Student: The target is a glyoxalase-like domain-containing protein from Actinomycetota. Its sequence is: MARHDIEILHVDDDHGSLVDAVAVLASEGGGWMNVEPGVDDEHRVEPPGMFTWFTARGPKVPVGTFVPGSEREPASVGLSHGAGRDAGERLADAGVVAPADWAARQDHPKRGMVWEVHPQRVDAEAVVRLLLEGTIVLATVPTTGGWVATVHRPRR

The starting design, a 65-residue minibinder, is: MSEEKKKLFEAAFKIAKIGLKKGYPPVYLANRLAKAVLTPGVKEEEERLEKVFEKAENEVEEEMQ

Predicted complex (target, then binder):
């Protein structure tokens, strides 16, 4: 049962640090990364508990997630959002398309969107691109440009 | 719903609480548990899973106080 260290990354036009983080997580096979788009404080809602996105709407500020895989589990790319049933259509209309070799596993208005990826074939640039673009497109509040990522890495 | 399925949803509730307490991403947990308990196309099970997560979320939030 591993403890995790948390690293916070601030991202603008240069997302190289996120690509590196995804690549490290994928090679280590542990931890996860979350990515949120920047929003003004007036849109940063603090719900009761950090875990309430299974309510009627989902989060107004989307959360992108990468969980690396292992010998027994595929890698997981996820978008938690409050955009409703039309989320897939909004992504398509905006030209945000997951790679064809990712397996679409979940597209649900409350549970979010999930793709699974072979753990040995994770394309870190493609993962980061999907998460950054997807979190902007699926936001239901204005975004300010930029993202904050939290990287959870297992302690040795 | 069958007794076997009811036991699956009870197990899902416990696992959801454990995962949420550990900080696992909710979208990841939801996909894993949906695959484990849902029969495709059965709306009643979808609604039950939603309630399971809602309850787990509320209990974890209360326990963090």

What site does it occupy?

Tutor: Its helices lie against target strands carrying W32, T65, V67 and V114, with aromatic F51, W53 and F54 and positively charged K110 and R111 nearby. All structures and outcomes here come from computer predictions of the interface, with nothing measured at the bench. Each round alters the baseline, the best design so far.

Student: What does the replacement V27->M do?

Tutor: It scores below the start. The binder's V27, in helix 2, rests on target G78 and G112. Methionine reaches further, to L79, S80 and V114, while binder N31 loses its backbone hydrogen bond with target Q106. The longer side chain probably disturbs a close fit against the strands.

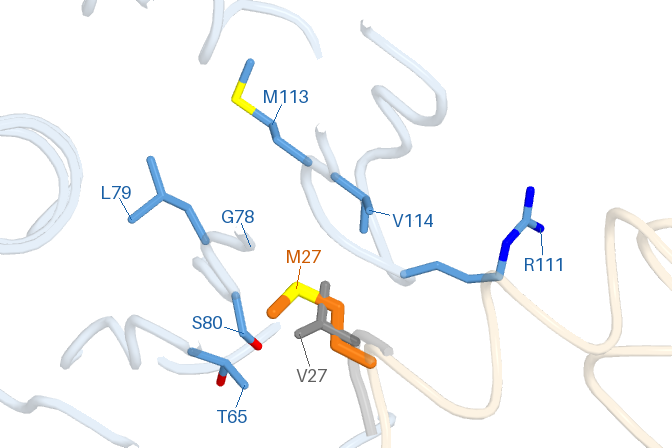
V27->M near target G78, L79, S80 and V114, with the old side chain gray, the new one orange and target residues blue. The close-ups each come from a single predicted structure, whose polar contacts are dashed; only those that persist from model to model count as bonds in the text.

Student: And K22->A?

Tutor: That scores above the start and becomes the baseline. Lysine and alanine at this helix 1 position both only graze target W32, so the contacts do not explain the gain.

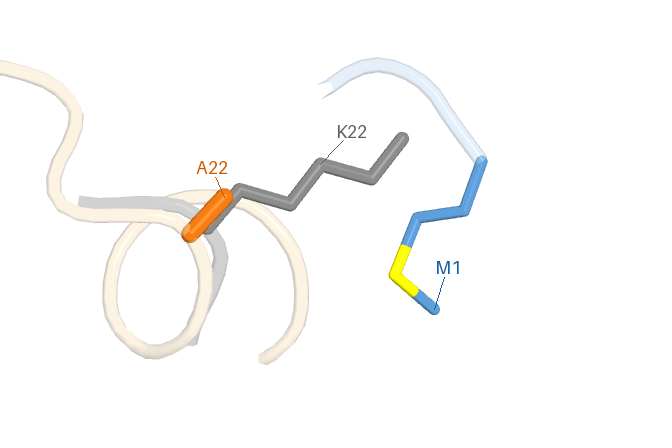
K22->A, shown with target M1.

Student: What about R32->L?

Tutor: The score falls far below the baseline. The binder's R32, in helix 2, forms a salt bridge with target E73. Leucine cannot pair with that acid, which may matter, but the variant has no reliable placement on the target to inspect.

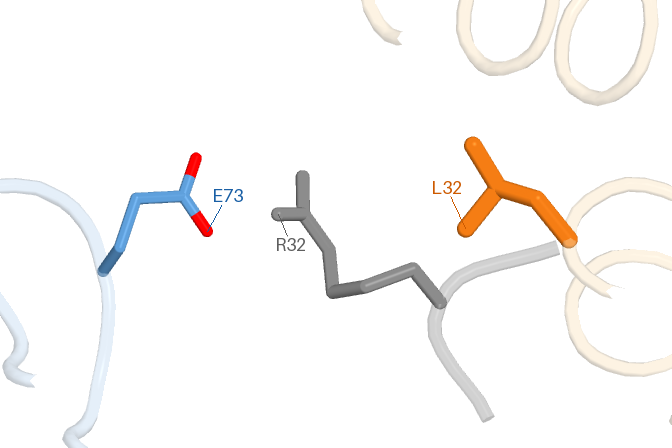
R32->L laid onto the earlier design's pose, beside target E73.

Student: And R32->Y at the same position?

Tutor: Also far below, again without a dependable pose. Tyrosine gives up the salt bridge too. Perhaps this spot beside target E73 is poorly suited to largely hydrophobic side chains.

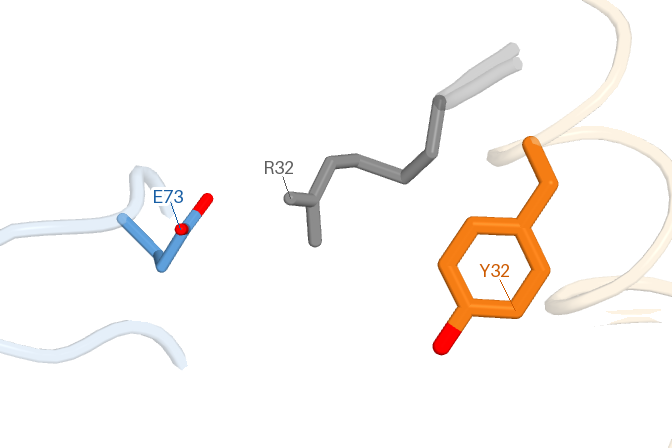
R32->Y overlaid on the earlier pose, with target E73.

Student: How does A34->W/K35->H fare?

Tutor: It comes in below the baseline. In helix 2, tryptophan leans on target R111, which alanine only brushed. Histidine trades lysine's salt bridge to target E116 for packing and a backbone hydrogen bond at R105. Binder E46 also loses its salt bridge to R111. Those lost charge pairs may outweigh the new packing, though neither replacement is tested alone.

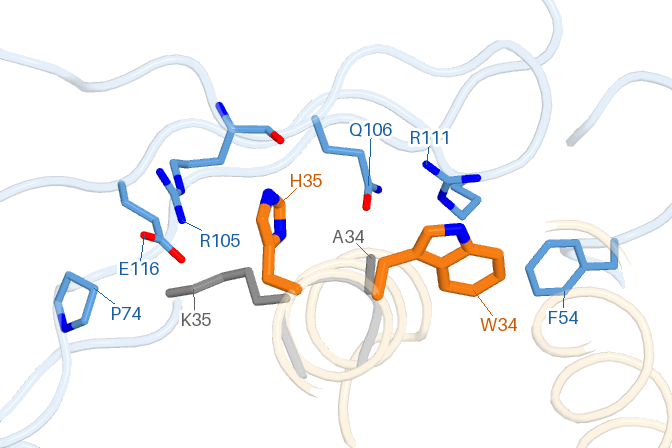
A34->W/K35->H among target R105, Q106, R111 and E116.

Student: What happens with N31->E/E54->I?

Tutor: This pair scores far below the baseline and cannot be placed with confidence. Binder N31 hydrogen-bonds with target Q106 and lies against V114, while binder E54, in helix 3, touches target T55. A glutamate at 31 would bring negative charge near target E116, a plausible cost, but the isoleucine could contribute too.

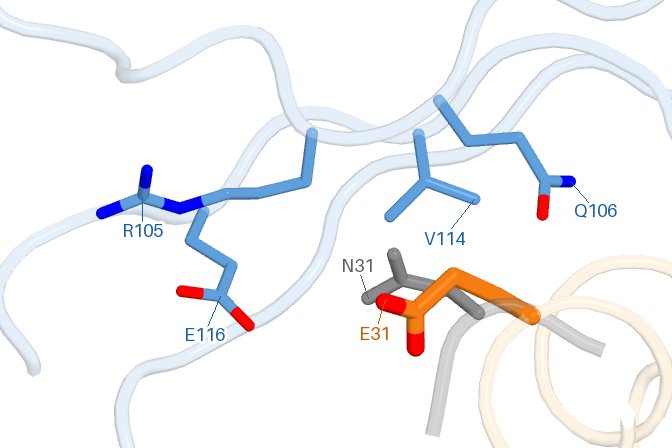
N31->E with target R105, Q106, V114 and E116.

Student: And F53->H?

Tutor: Far below the baseline. The binder's F53, in helix 3, sits against the target's F54, and with histidine no trustworthy pose emerges. A smaller, more polar ring presumably serves that hydrophobic contact poorly.

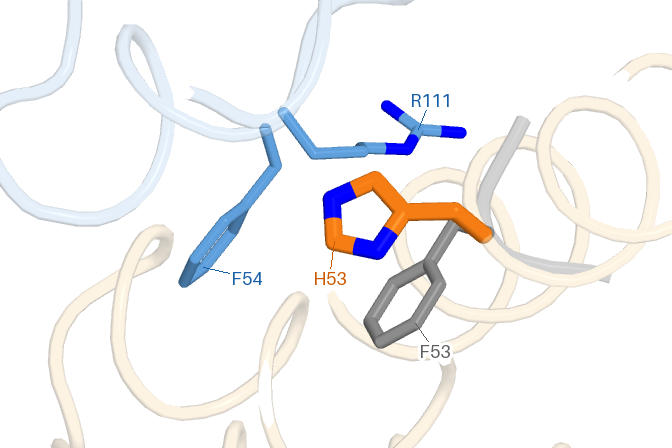
F53->H beside target F54 and R111.

Student: What of F53->Y/V60->I?

Tutor: It too lands far below, with its placement uncertain. In the baseline, these helix 3 residues meet target F54 and F51 respectively. The replacements add only a hydroxyl and one carbon, suggesting tight packing here or within the binder, but either could be responsible.

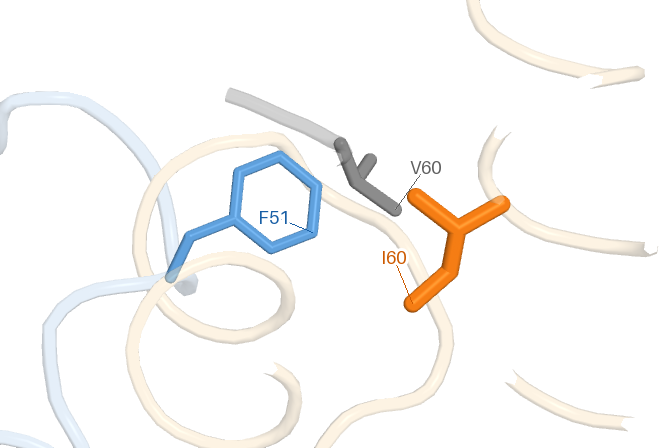
V60->I superimposed on the earlier pose, near target F51.

Student: How about E50->S?

Tutor: It scores above the baseline and is carried forward with A22. The glutamate in helix 3 had a salt bridge to target K110, whereas serine just skims H108. Elsewhere, binder L20 and E57 gain contact with target W53, and binder Y28 hydrogen-bonds to E73, although contacts with target F51 and T52 are lost. A smaller residue may let the binder settle differently, repaying the lost salt bridge.

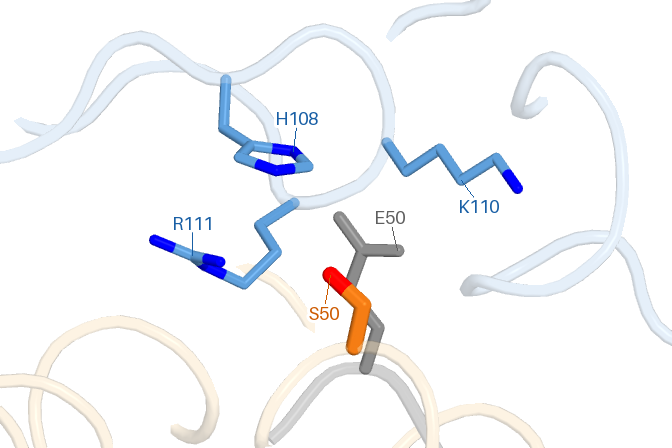
E50->S with target H108, K110 and R111.

Student: What does V27->M/F53->A give?

Tutor: A score far below the new baseline, and no convincing pose. Methionine was already unfavorable over target G78 and G112, and alanine removes the ring that lay against target F54 and R111. Both plausibly hurt, in unknown shares.

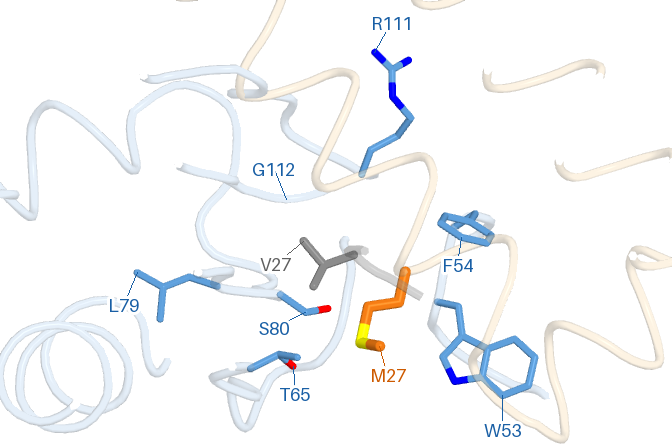
V27->M laid onto the earlier pose, near target L79, S80, R111 and G112.

Student: And E57->T?

Tutor: That one scores below the baseline. From helix 3, binder E57 hydrogen-bonds to the backbone of target W53, F54 and T55, and to the T55 side chain. Threonine hardly reaches target F51 and T52, and appears too short to maintain that network.

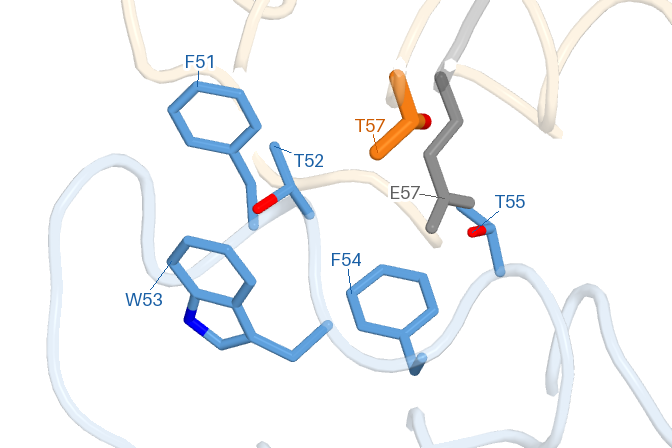
E57->T alongside target F51, T52, W53, F54 and T55.

Student: What about P25->F/V27->H?

Tutor: The result is far below the baseline, without a reliable pose. The binder's loop residue P25 nestles against target W32 and T65, and V27 against the two glycines. Larger rings could crowd this patch, and losing proline could loosen the loop, but the round cannot separate these effects.

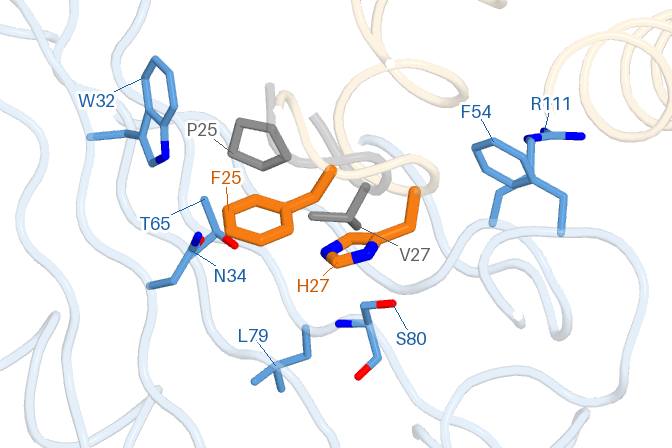
P25->F/V27->H overlaid on the earlier pose, with target W32, T65, L79 and S80.

Student: How does K35->R/E54->K turn out?

Tutor: It scores far below the baseline. Arginine keeps the salt bridge to target E116 but presses close to the positive R105. Lysine at binder position 54 gives up glutamate's salt bridge to target K110 and its contact with T55. Both put positive charge near positive target residues, so repulsion is a reasonable guess at either site.

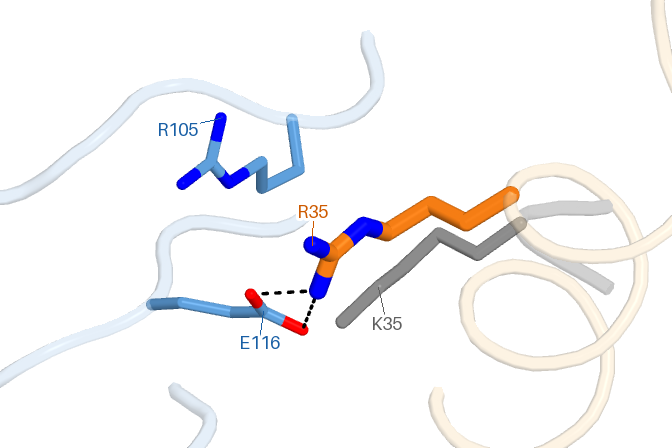
K35->R with target R105 and E116.

Student: And Y28->V/A30->Y?

Tutor: This scores above the baseline, and both helix 2 replacements are kept. Valine preserves the packing on target V67 and S76, without tyrosine's hydrogen bond to E73. The new Y30 lies against target R111, where alanine touched both R111 and F54. Binder S50 now hydrogen-bonds to R111, and binder Y24 reaches V67. An aromatic ring suits arginine's flat charged group, but the credit belongs to the pair.

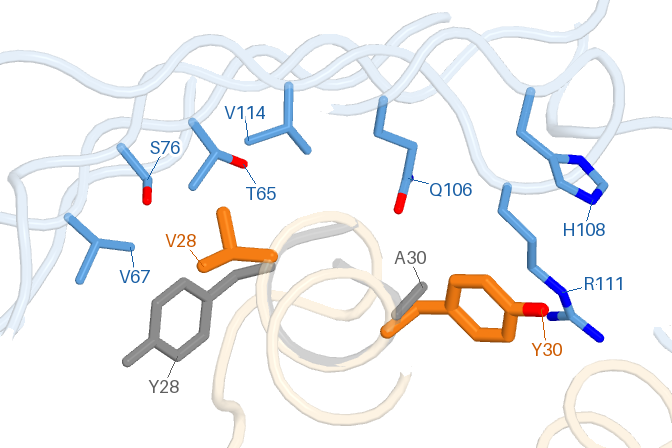
Y28->V/A30->Y among target V67, S76, Q106, H108 and R111.

Student: What does N58->R change?

Tutor: The score stays about level, so the baseline keeps N58. Neither side chain makes a consistent target contact from this helix 3 position in these designs.

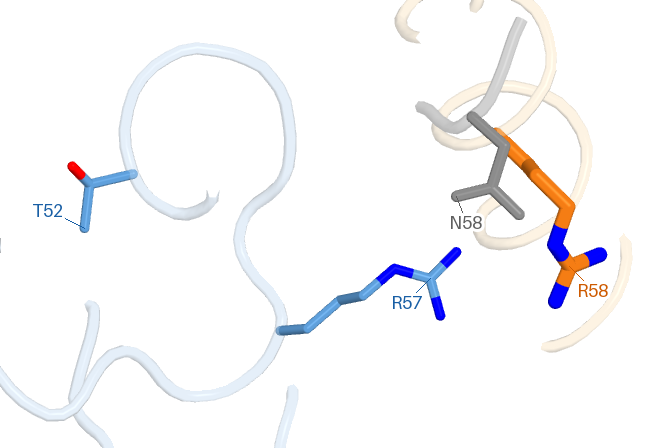
N58->R, shown with target T52 and R57.

Student: And R32->H/E54->Q?

Tutor: Together they score above the baseline and are carried forward. By now binder R32 touches target E73 without a salt bridge, and histidine, a smaller polar residue, only grazes it. Glutamine exchanges the salt bridge to target K110 for hydrogen bonds to K110 and R111 and packing on W53. Binder N58 also meets W53, and binder V27 gains a backbone hydrogen bond with target Q106.

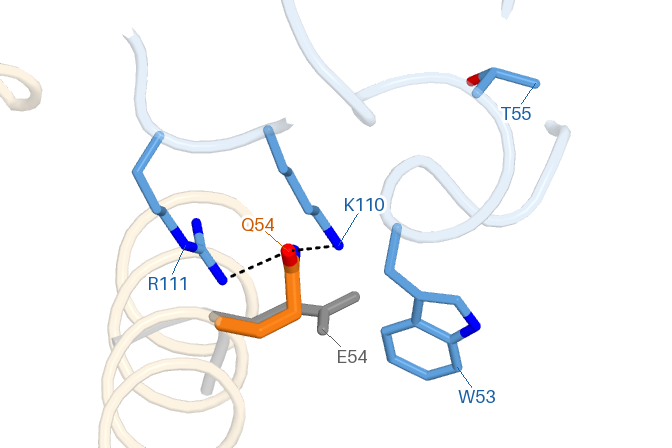
E54->Q with target W53, T55, K110 and R111.

Student: What happens with G23->W/P25->W?

Tutor: It drops far below the baseline, and no pose is dependable. In the binder's loop, G23 lightly brushes target W32, and P25 fits against W32 and T65. Two tryptophans may be too bulky, or the turn may need the backbone shapes that glycine and proline favor.

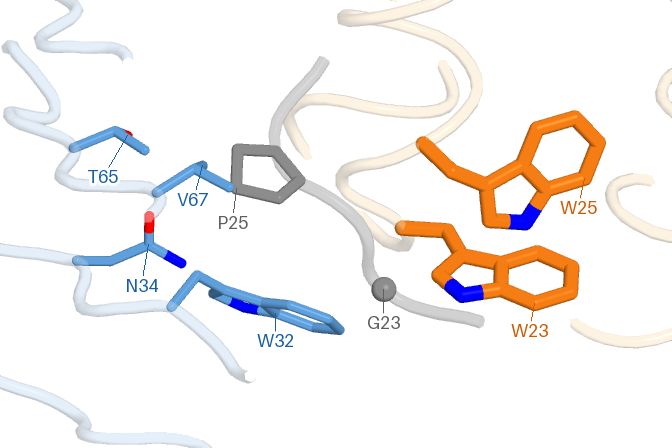
G23->W/P25->W laid onto the earlier pose, near target W32, N34, T65 and V67.

Student: What about Q54->E on its own?

Tutor: It scores about even with the baseline, which retains Q54. Glutamate recovers the salt bridge to target K110 while giving up glutamine's hydrogen bonds and W53 contact. The two arrangements seem comparable. That points toward H32 as a source of the earlier gain, though its faint contact does not say why.

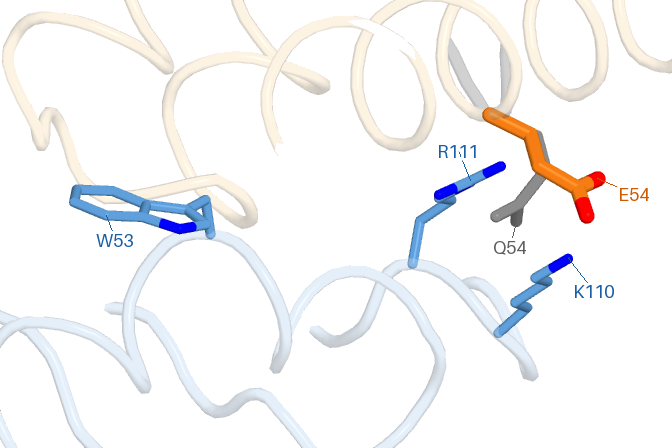
Q54->E beside target W53, K110 and R111.

Student: And Y30->E?

Tutor: That scores far below the baseline. Glutamate still touches target R111 and forms a salt bridge with target R57, but the binder shifts. Its V27 and N31 lose their backbone hydrogen bonds with target Q106, and N31 loses its bond to E116. The new charge pairing seems to come at the expense of the fit along the strands.

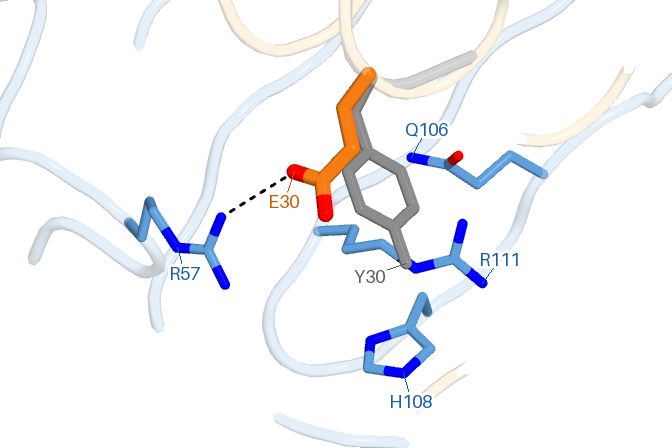
Y30->E with target R57, Q106, H108 and R111.

Student: Which design ranks highest overall?

Tutor: The one carrying K22->A/Y28->V/A30->Y/R32->H/E50->S/E54->Q, which scores far above the start and has a confidently predicted interface. Its sequence is: MSEEKKKLFEAAFKIAKIGLKAGYPPVVLYNHLAKAVLTPGVKEEEERLSKVFQKAENEVEEEMQ

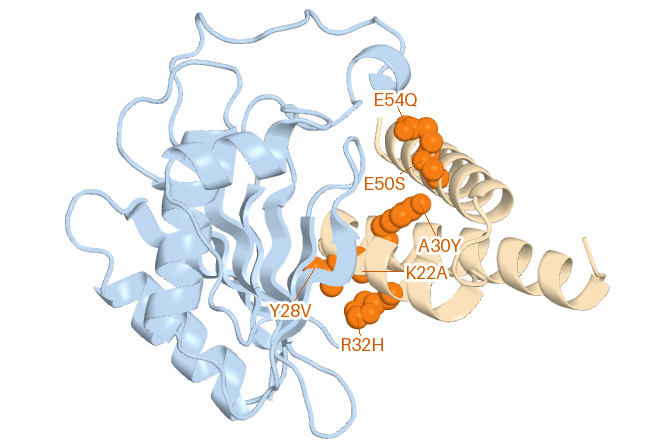
The whole final complex, with the target pale blue, the binder pale orange and side chains that differ from the start as orange spheres.

Student: So what does this target want from a binder?

Tutor: The predictions favor a close fit along the strands. Binder Y24 and P25 cover target W32, compact V27 sits over G78 and G112, and valine suffices at 28 against V67 and S76. Neutral, polar N31 hydrogen-bonds with target Q106 and E116, and K35 supplies a positive partner for E116.

They also favor surrounding target R111 with the binder's aromatic Y30 and F53, small polar S50 and long, acidic E57. Glutamine or glutamate at binder position 54 serves target K110 about equally.

For predicted binding, avoid lengthening V27, shortening E57, or placing leucine or tyrosine at 32, histidine at 53 or glutamate at 30. Paired replacements also argue, less certainly, against bulky rings at 23 and 25, an acid at 31, histidine or arginine at 35, and positive charge at 54.